# Mutations in a minibinder against an LprI domain protein

Target, the lysozyme inhibitor LprI N-terminal domain-containing protein of Methylobrevis pamukkalensis: MRRMILIAAALLAGPATAGELPRFDPKSHCTRLASLSGGYSEGLFGICFRSEQSDYDELKARWSGIAESIATHCQRVATMGGGGSYGLLKICIDSEIRERETNSGAEFKF

Starting minibinder, 75 residues: SEAAREAALELILFGPELQPLVPEIAPRFAKRLFEVRLDDLVRKHPEFKEELEGVAAGFREFFDEADREAQAARR

A model of the two together, with the target as the first chain:
Amino acid sequence: MRRMILIAAALLAGPATAGELPRFDPKSHCTRLASLSGGYSEGLFGICFRSEQSDYDELKARWSGIAESIATHCQRVATMGGGGSYGLLKICIDSEIRERETNSGAEFKF
Amino acid sequence: SEAAREAALELILFGPELQPLVPEIAPRFAKRLFEVRLDDLVRKHPEFKEELEGVAAGFREFFDEADREAQAARR
Repeated sequence: MRRMILIAAALLAGPATAGELPRFDPKSHCTRLASLSGGYSEGLFGICFRSEQSDYDELKARWSGIAESIATHCQRVATMGGGGSYGLLKICIDSEIRERETNSGAEFKF
Repeated sequence: SEAAREAALELILFGPELQPLVPEIAPRFAKRLFEVRLDDLVRKHPEFKEELEGVAAGFREFFDEADREAQAARR
């Protein structure tokens, strides 16, 4: 019920579709992070991979409601290091949404 | 606990994910992303707030130093 209302409100603001959620390579990403300490760690890979899965699932559930400008900006940020990170993508999007909410109330003071 | 350890390690992994991007993105933007991840983890695990803030201190110093260096380079 609440998600249907929010989706309808976003559609009333005009179509700004993000398209399909991008397909990154979380195994490659997490292999790299698991190797940063000078050797590969299965423990670090597992934590990274589960975090990537969780962030992917959250993004997939809400992707159609994300403004195209935010999605495009954050996809660029999330892929700066190479193959992409769902964690970085999600956090960038969350940050941009918070900033948009802040900016919507901001007034310039002369 | 095992949940606290996993949350702390998620934050510990996110810092090094951001650190090499600092030359490409502004240090203040990188720090903002780090703080958003921290807020997310604290919200999911409010009982671990003190531990997560303790982990964050070193990464905050890294981003603040990078910001000071970036400001000096502009002038």

The site was mostly helical. Its hydrophobic surface included target Ile47, Val77, Met80, Leu88 and Ile91, accompanied by charged residues such as Arg50, Asp55, Lys90, Glu96 and Arg98. The binder engaged it through helix 1, helix 2 and the connecting loop.

All structures were predicted, and each effect on binding was judged from a computed assessment of the interface, not measured. Every mutant was made from and compared with the reference, the best design up to that point. Residues belong to the binder unless labelled as the target's.

## Tryptophan at 13, glutamate at 29

Tryptophan in place of Leu13, with glutamate in place of Phe29, ranked far lower than the starting design. Leu13 in helix 1 had rested against target Ile47 and Cys48, and Phe29 in helix 2 against target Val77. The mutant could not be placed reliably on the target. Crowding by the large indole or a charge on a nonpolar surface could each have been responsible.

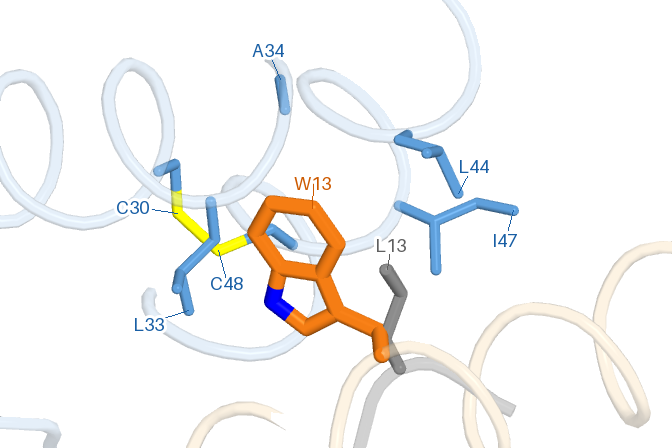
Tryptophan in place of Leu13 near target Leu44, Ile47 and Cys48, with the old side chain gray, the new one orange and target residues blue. The close-ups each come from a single predicted structure, whose polar contacts are dashed; only those that persist from model to model count as bonds in the text.

## Lysine at 17, glutamate at 37

Lysine in place of Glu17 and glutamate in place of Arg37 were predicted to impair binding severely. Glu17 in helix 1 had touched target His29 and hydrogen-bonded to target Ser85. Arg37 in helix 2 had formed a salt bridge with target Asp55 and lain against target Ile91. No dependable binding mode remained. Reversing the charge at 37 probably repelled that aspartate, although the two mutations could not be separated.

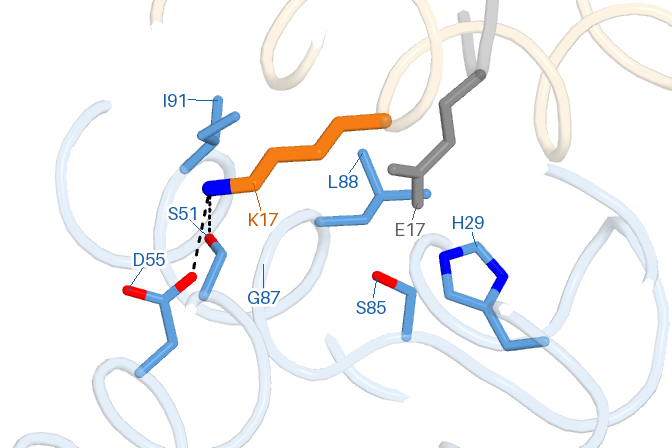
Lysine in place of Glu17, with target His29, Ser85 and Leu88.

## Alanine at 21, glutamine at 37

The mutant with alanine in place of Leu21 and glutamine in place of Arg37 ranked far lower. Its position on the target was uncertain. Leu21 in helix 1 had met target Met80, which a lone methyl group would struggle to reach. Glutamine would spare position 37 its repulsion from target Lys90, but could not keep the salt bridge to target Asp55.

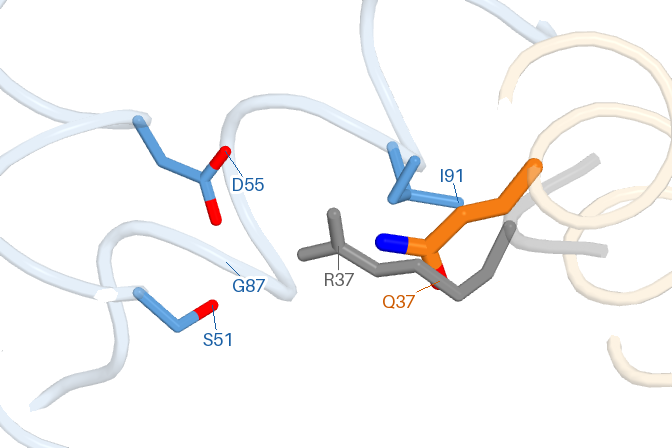
Glutamine in place of Arg37, overlaid on the reference pose near target Asp55 and Ile91.

## Arginine at 8

Arginine in place of Ala8 was predicted to improve binding, and this mutant became the reference. Neither side chain at this helix 1 position made a persistent contact with the target. Leu13 gained packing against target Leu44, which suggested an indirect effect, but the contacts offered no clear explanation.

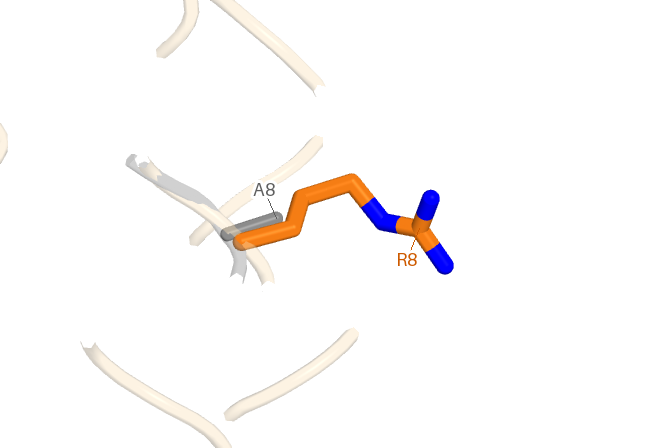
Arginine in place of Ala8, with no target residue near enough to be drawn.

## Arginine at 9, leucine at 40

With arginine in place of Leu9 and leucine in place of Asp40, the design ranked far below the new reference. Leu9 in helix 1 had covered target Ile47, while Asp40 in helix 2 had paired with target Lys90. The complex could no longer be modelled with confidence. Both mutations plausibly mismatched their surroundings, one bringing charge to a hydrophobic contact and the other removing it from a salt bridge.

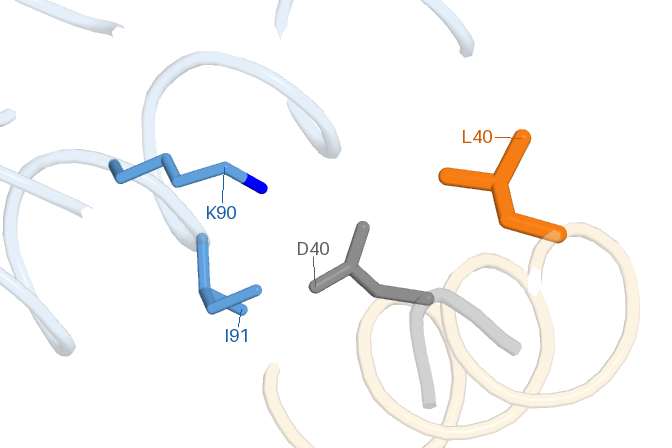
Leucine in place of Asp40, overlaid on the reference pose beside target Lys90 and Ile91.

## Glutamate at 14, histidine at 17

A large loss of binding was predicted for glutamate in place of Phe14 with histidine in place of Glu17. The ring of Phe14 in helix 1 had sat on target Leu88 and Ile91, and Glu17 had reached target His29, Leu33 and Ser85. The binder adopted a different pose in which neither new residue held a contact. A carboxylate is costly to bury among aliphatic side chains, making position 14 a likely but unproven cause.

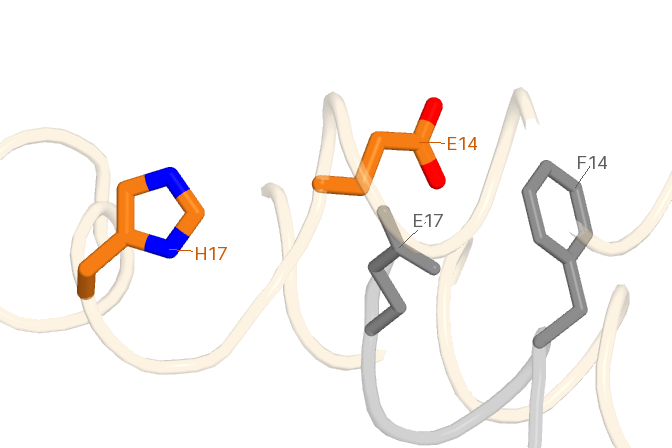
Histidine in place of Glu17 and glutamate in place of Phe14, with the old binder overlaid on the new pose and no target residue near enough to be drawn.

## Aspartate at 17

Aspartate in place of Glu17 ranked lower. The shorter side chain kept the hydrogen bond to target Ser85 and added one to target His29, while its packing moved from target His29 and Leu33 to target Leu88. Elsewhere, Pro20 met target Gly81 and Leu21 met target Val77, but Arg32 lost its packing against target Glu99. With the charge unchanged, length seemed to matter, perhaps because the binder shifted to accommodate the shorter reach.

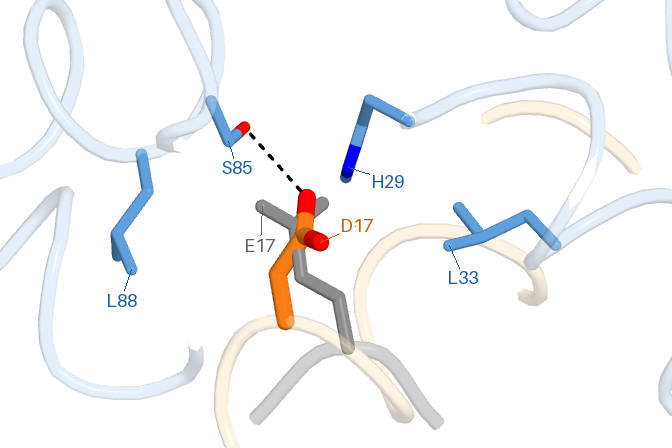
Aspartate in place of Glu17 among target His29, Leu33, Ser85 and Leu88.

## Asparagine at 10, lysine at 40

Asparagine in place of Glu10, combined with lysine in place of Asp40, was predicted to impair binding greatly. Glu10 in helix 1 had hydrogen-bonded to target Ser51 while lying near the like charge of target Asp55. Asparagine would remove that repulsion, but lysine at 40 would face target Lys90 where a salt bridge had been. This may have outweighed any relief, and no reliable pose emerged.

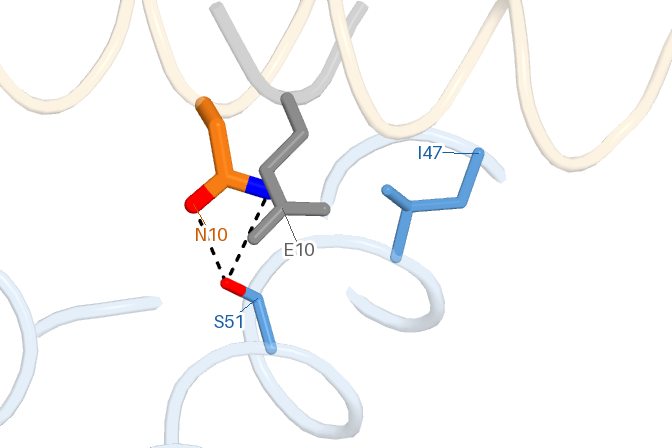
Asparagine in place of Glu10 beside target Ile47 and Ser51.

## Glycine at 10, tyrosine at 13

The design ranked far lower with glycine in place of Glu10 and tyrosine in place of Leu13. Glycine gave up target Ser51 and only grazed target Ile47. Tyrosine kept target Cys48, reached target Leu33 and hydrogen-bonded to target Glu52, but lost leucine's contacts with target Leu44 and Ile47. Helix 1 gained packing around target Gly87 and Leu88, while Arg37 lost its salt bridge to target Asp55. The new contacts apparently did not compensate for those they displaced.

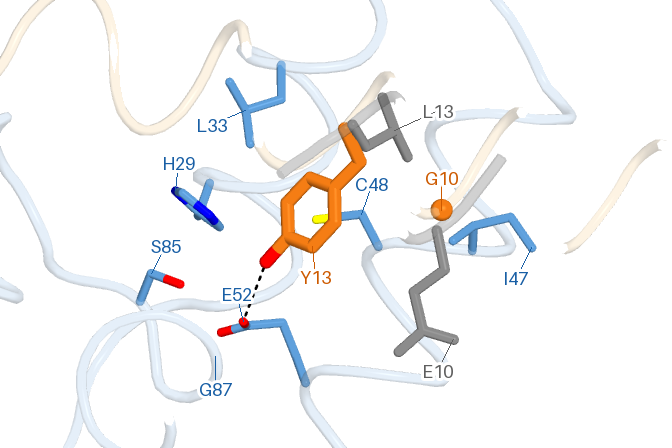
Tyrosine in place of Leu13 and glycine in place of Glu10, with target Leu33, Ile47, Cys48 and Glu52.

## Serine at 24, isoleucine at 33

Serine in place of Glu24 and isoleucine in place of Leu33 sharply impaired predicted binding. Glu24 in the loop had leaned on target Met80, and the binder's Leu33 in helix 2 on target Ile91 and Cys92. The mutant's placement was unresolved. Serine offers little packing surface, and isoleucine branches closer to the backbone than leucine, so either could have spoiled the fit.

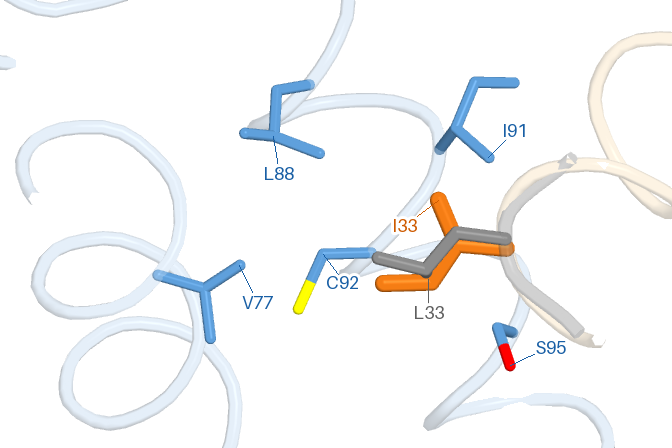
Isoleucine in place of binder Leu33 near target Val77, Ile91 and Cys92.

## Aspartate at 10, valine at 21

Pairing aspartate in place of Glu10 with valine in place of Leu21 gave a mutant that ranked far lower. Both mutations preserved chemical character but shortened the side chain. They may have left target Ser51 and Met80, respectively, out of reach, though the modelled complex was too uncertain to confirm this.

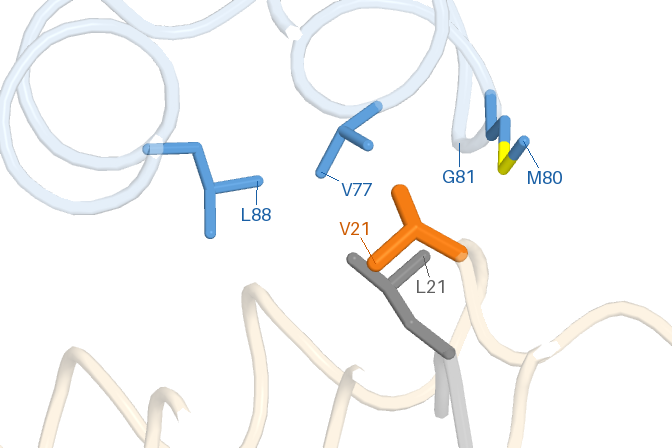
Valine in place of Leu21 near target Val77, Met80 and Gly81.

## Tyrosines at 18 and 32

Tyrosine in place of both Leu18 and Arg32 was predicted to impair binding heavily. Leu18 in helix 1 had only brushed target Leu88, whereas Arg32 in helix 2 had hydrogen-bonded to target Ser95 and formed salt bridges with target Glu96 and Glu99. No trustworthy pose was found. A neutral ring could not replace those charge pairs, and extra bulk at 18 may also have interfered.

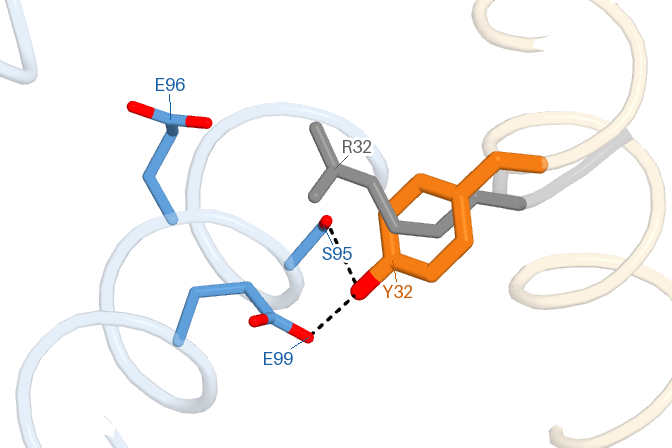
Tyrosine in place of Arg32 beside target Ser95, Glu96 and Glu99.

## Arginine at 10, glycine at 20

Arginine in place of Glu10, with glycine in place of Pro20, ranked far higher, and both joined Arg8 in the reference. Arg10 kept the hydrogen bond and packing with target Ser51 and turned the repulsion from target Asp55 into a salt bridge. Meanwhile, Leu13 lost target Leu44, Glu17 lost target His29, and Lys44 approached the like charge of target Lys90. The new charge pair was the most evident explanation for the gain. Position 20 in helix 1 made no lasting contact before or after, but exchanging rigid proline for flexible glycine could have contributed through the backbone.

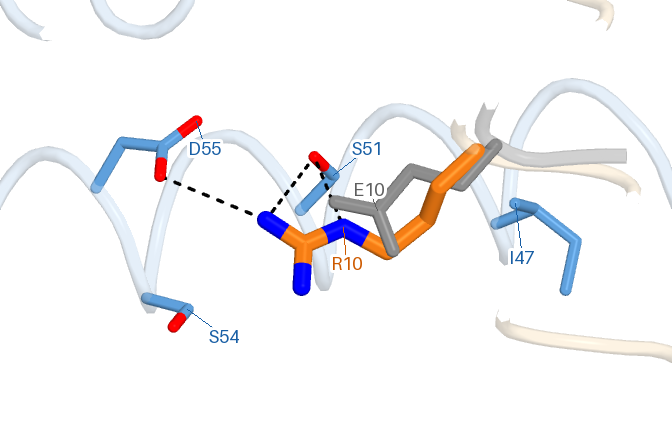
Arginine in place of Glu10 near target Ser51, Ser54 and Asp55.

## Alanine at 16, methionine at 25

Alanine in place of Pro16 and methionine in place of Ile25 were predicted to improve binding, and both were carried forward. Position 16 still only skimmed target Leu36, and loop position 25 still lay against target Met80. Asp40 came near the like charge of target Asp94, so the contacts did not account for the gain. Alanine may have suited helix 1 better, or flexible methionine may have fitted more closely.

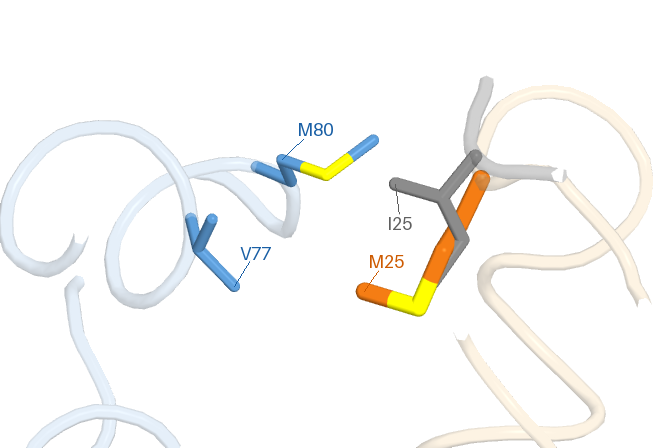
Methionine in place of Ile25 beside target Val77 and Met80.

## Isoleucine at 25, arginine at 29

Isoleucine in place of Met25, with arginine in place of Phe29, ranked about level with the reference and was not kept. Position 25 retained target Met80. Arg29 exchanged the ring's contact with target Val77 for packing and a hydrogen bond with target His73, plus a salt bridge to target Glu96. Arg32, however, lost its bonds to target Ser95 and Glu96. The arginines may have competed for the same acidic partner, leaving little net gain.

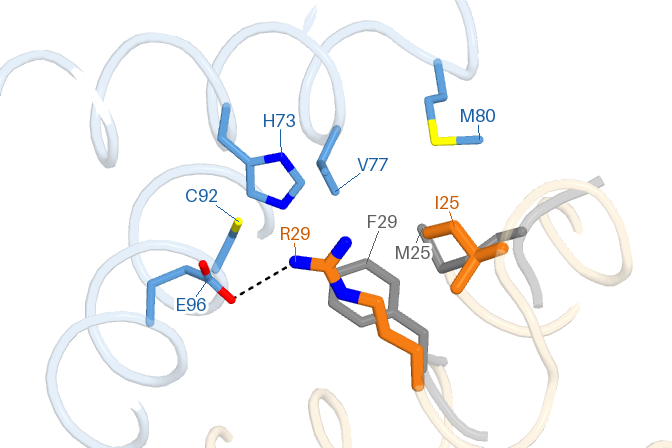
Arginine in place of Phe29 and isoleucine in place of Met25, with target His73, Val77, Met80 and Glu96.

## Tryptophan at 13, glutamine at 18

Predicted binding fell steeply with tryptophan in place of Leu13 and glutamine in place of Leu18. The leucines had provided packing against target Ile47 and Cys48 and a glancing contact with target Leu88, respectively. The mutant had no well-defined placement. Every mutant with a large aromatic at 13 had ranked far lower, suggesting limited room, although each also carried another mutation.

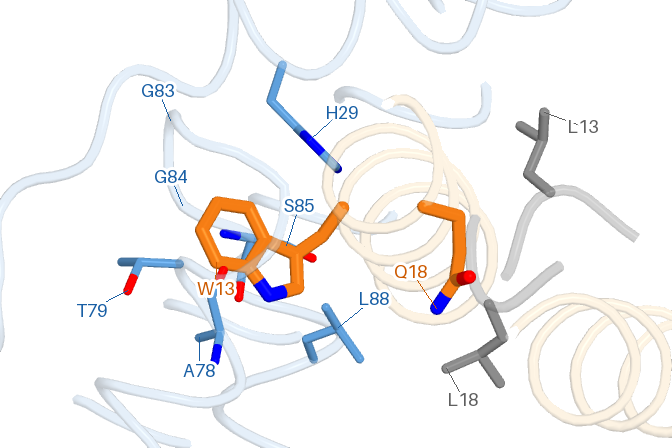
Tryptophan in place of Leu13 and glutamine in place of Leu18, overlaid on the reference pose with target His29, Ser85 and Leu88.

## Isoleucine at 24, glutamate at 39

Isoleucine in place of Glu24 and glutamate in place of Asp39 left predicted binding essentially unchanged, so the reference stood. Loop position 24 still touched target Met80, and the longer acid at 39 in helix 2 still paired with target Arg98. Both contacts seemed tolerant of these changes in shape.

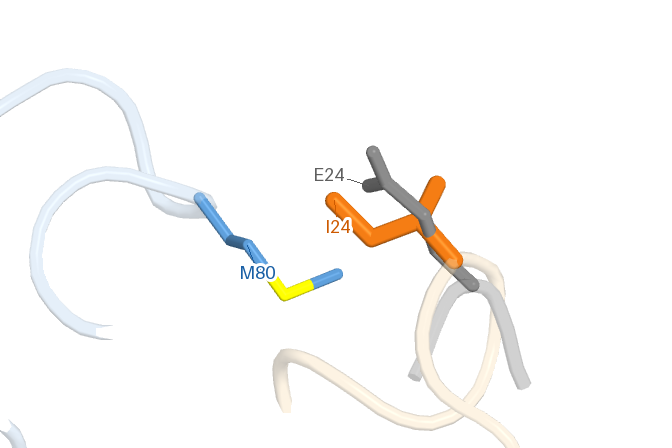
Isoleucine in place of Glu24 beside target Met80.

## Glutamine at 17, leucine at 22

With glutamine in place of Glu17 and leucine in place of Val22, the mutant ranked about the same and was not adopted. Gln17 kept target Leu33 and the hydrogen bond to target Ser85, trading target Leu88 for target His29. Leu13 regained target Leu44, and loop position 22 remained without a stable contact. Together with the aspartate result, this suggested that reach and hydrogen bonding mattered more at 17 than negative charge.

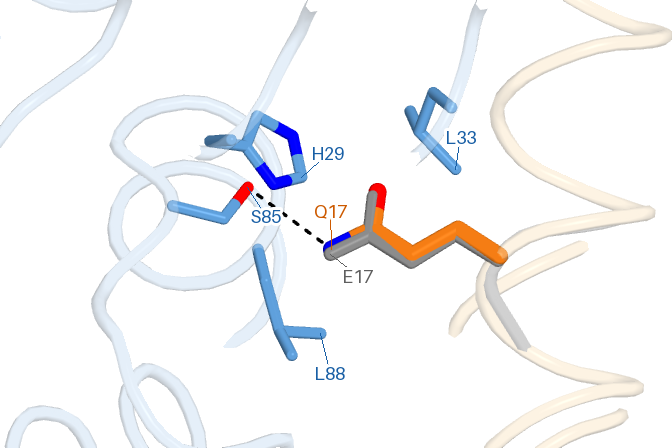
Glutamine in place of Glu17 among target His29, Leu33, Ser85 and Leu88.

## The resulting design

The best design carried Arg8, Arg10, Ala16, Gly20 and Met25. It ranked far higher than the start, and its interface was predicted with confidence.

Final sequence: SEAAREARLRLILFGAELQGLVPEMAPRFAKRLFEVRLDDLVRKHPEFKEELEGVAAGFREFFDEADREAQAARR

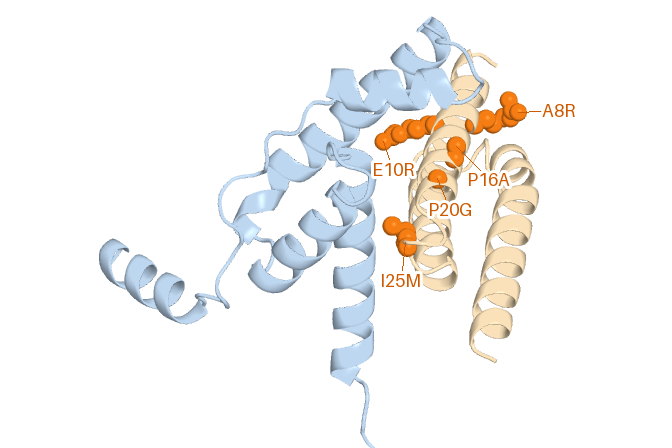
The whole final complex, with the target pale blue, the binder pale orange and side chains that differ from the start as orange spheres.

## What this target wants from a binder

The predictions favored a closely fitted hydrophobic face. Leu9 and Leu13 covered target Ile47, Phe14 met target Leu88 and Ile91, and Leu33 and Val36 also lay on target Ile91. Leu21 and Met25 engaged target Met80. Position 17 suited glutamate or glutamine, which hydrogen-bonded to target Ser85 while reaching target Leu33.

Around that face, they favored complementary charges: arginines at 10 and 37 for target Asp55, Arg32 for target Glu96 and Glu99, and acids at 39 and 40 for target Arg98 and Lys90, respectively. Glu6 paired with target Arg50 and Lys44 with target Glu58, though neither was varied. Positions 22, 24, 29 and 39 allowed some substitution.

The predictions argued against large aromatics at 13, charges at 9 or 14, shorter side chains at 10, 17 or 21, and loss of the salt bridges at 32, 37 or 40. Of these, only the shortening at 17 was tested alone, so the rest remained inferences from paired mutations.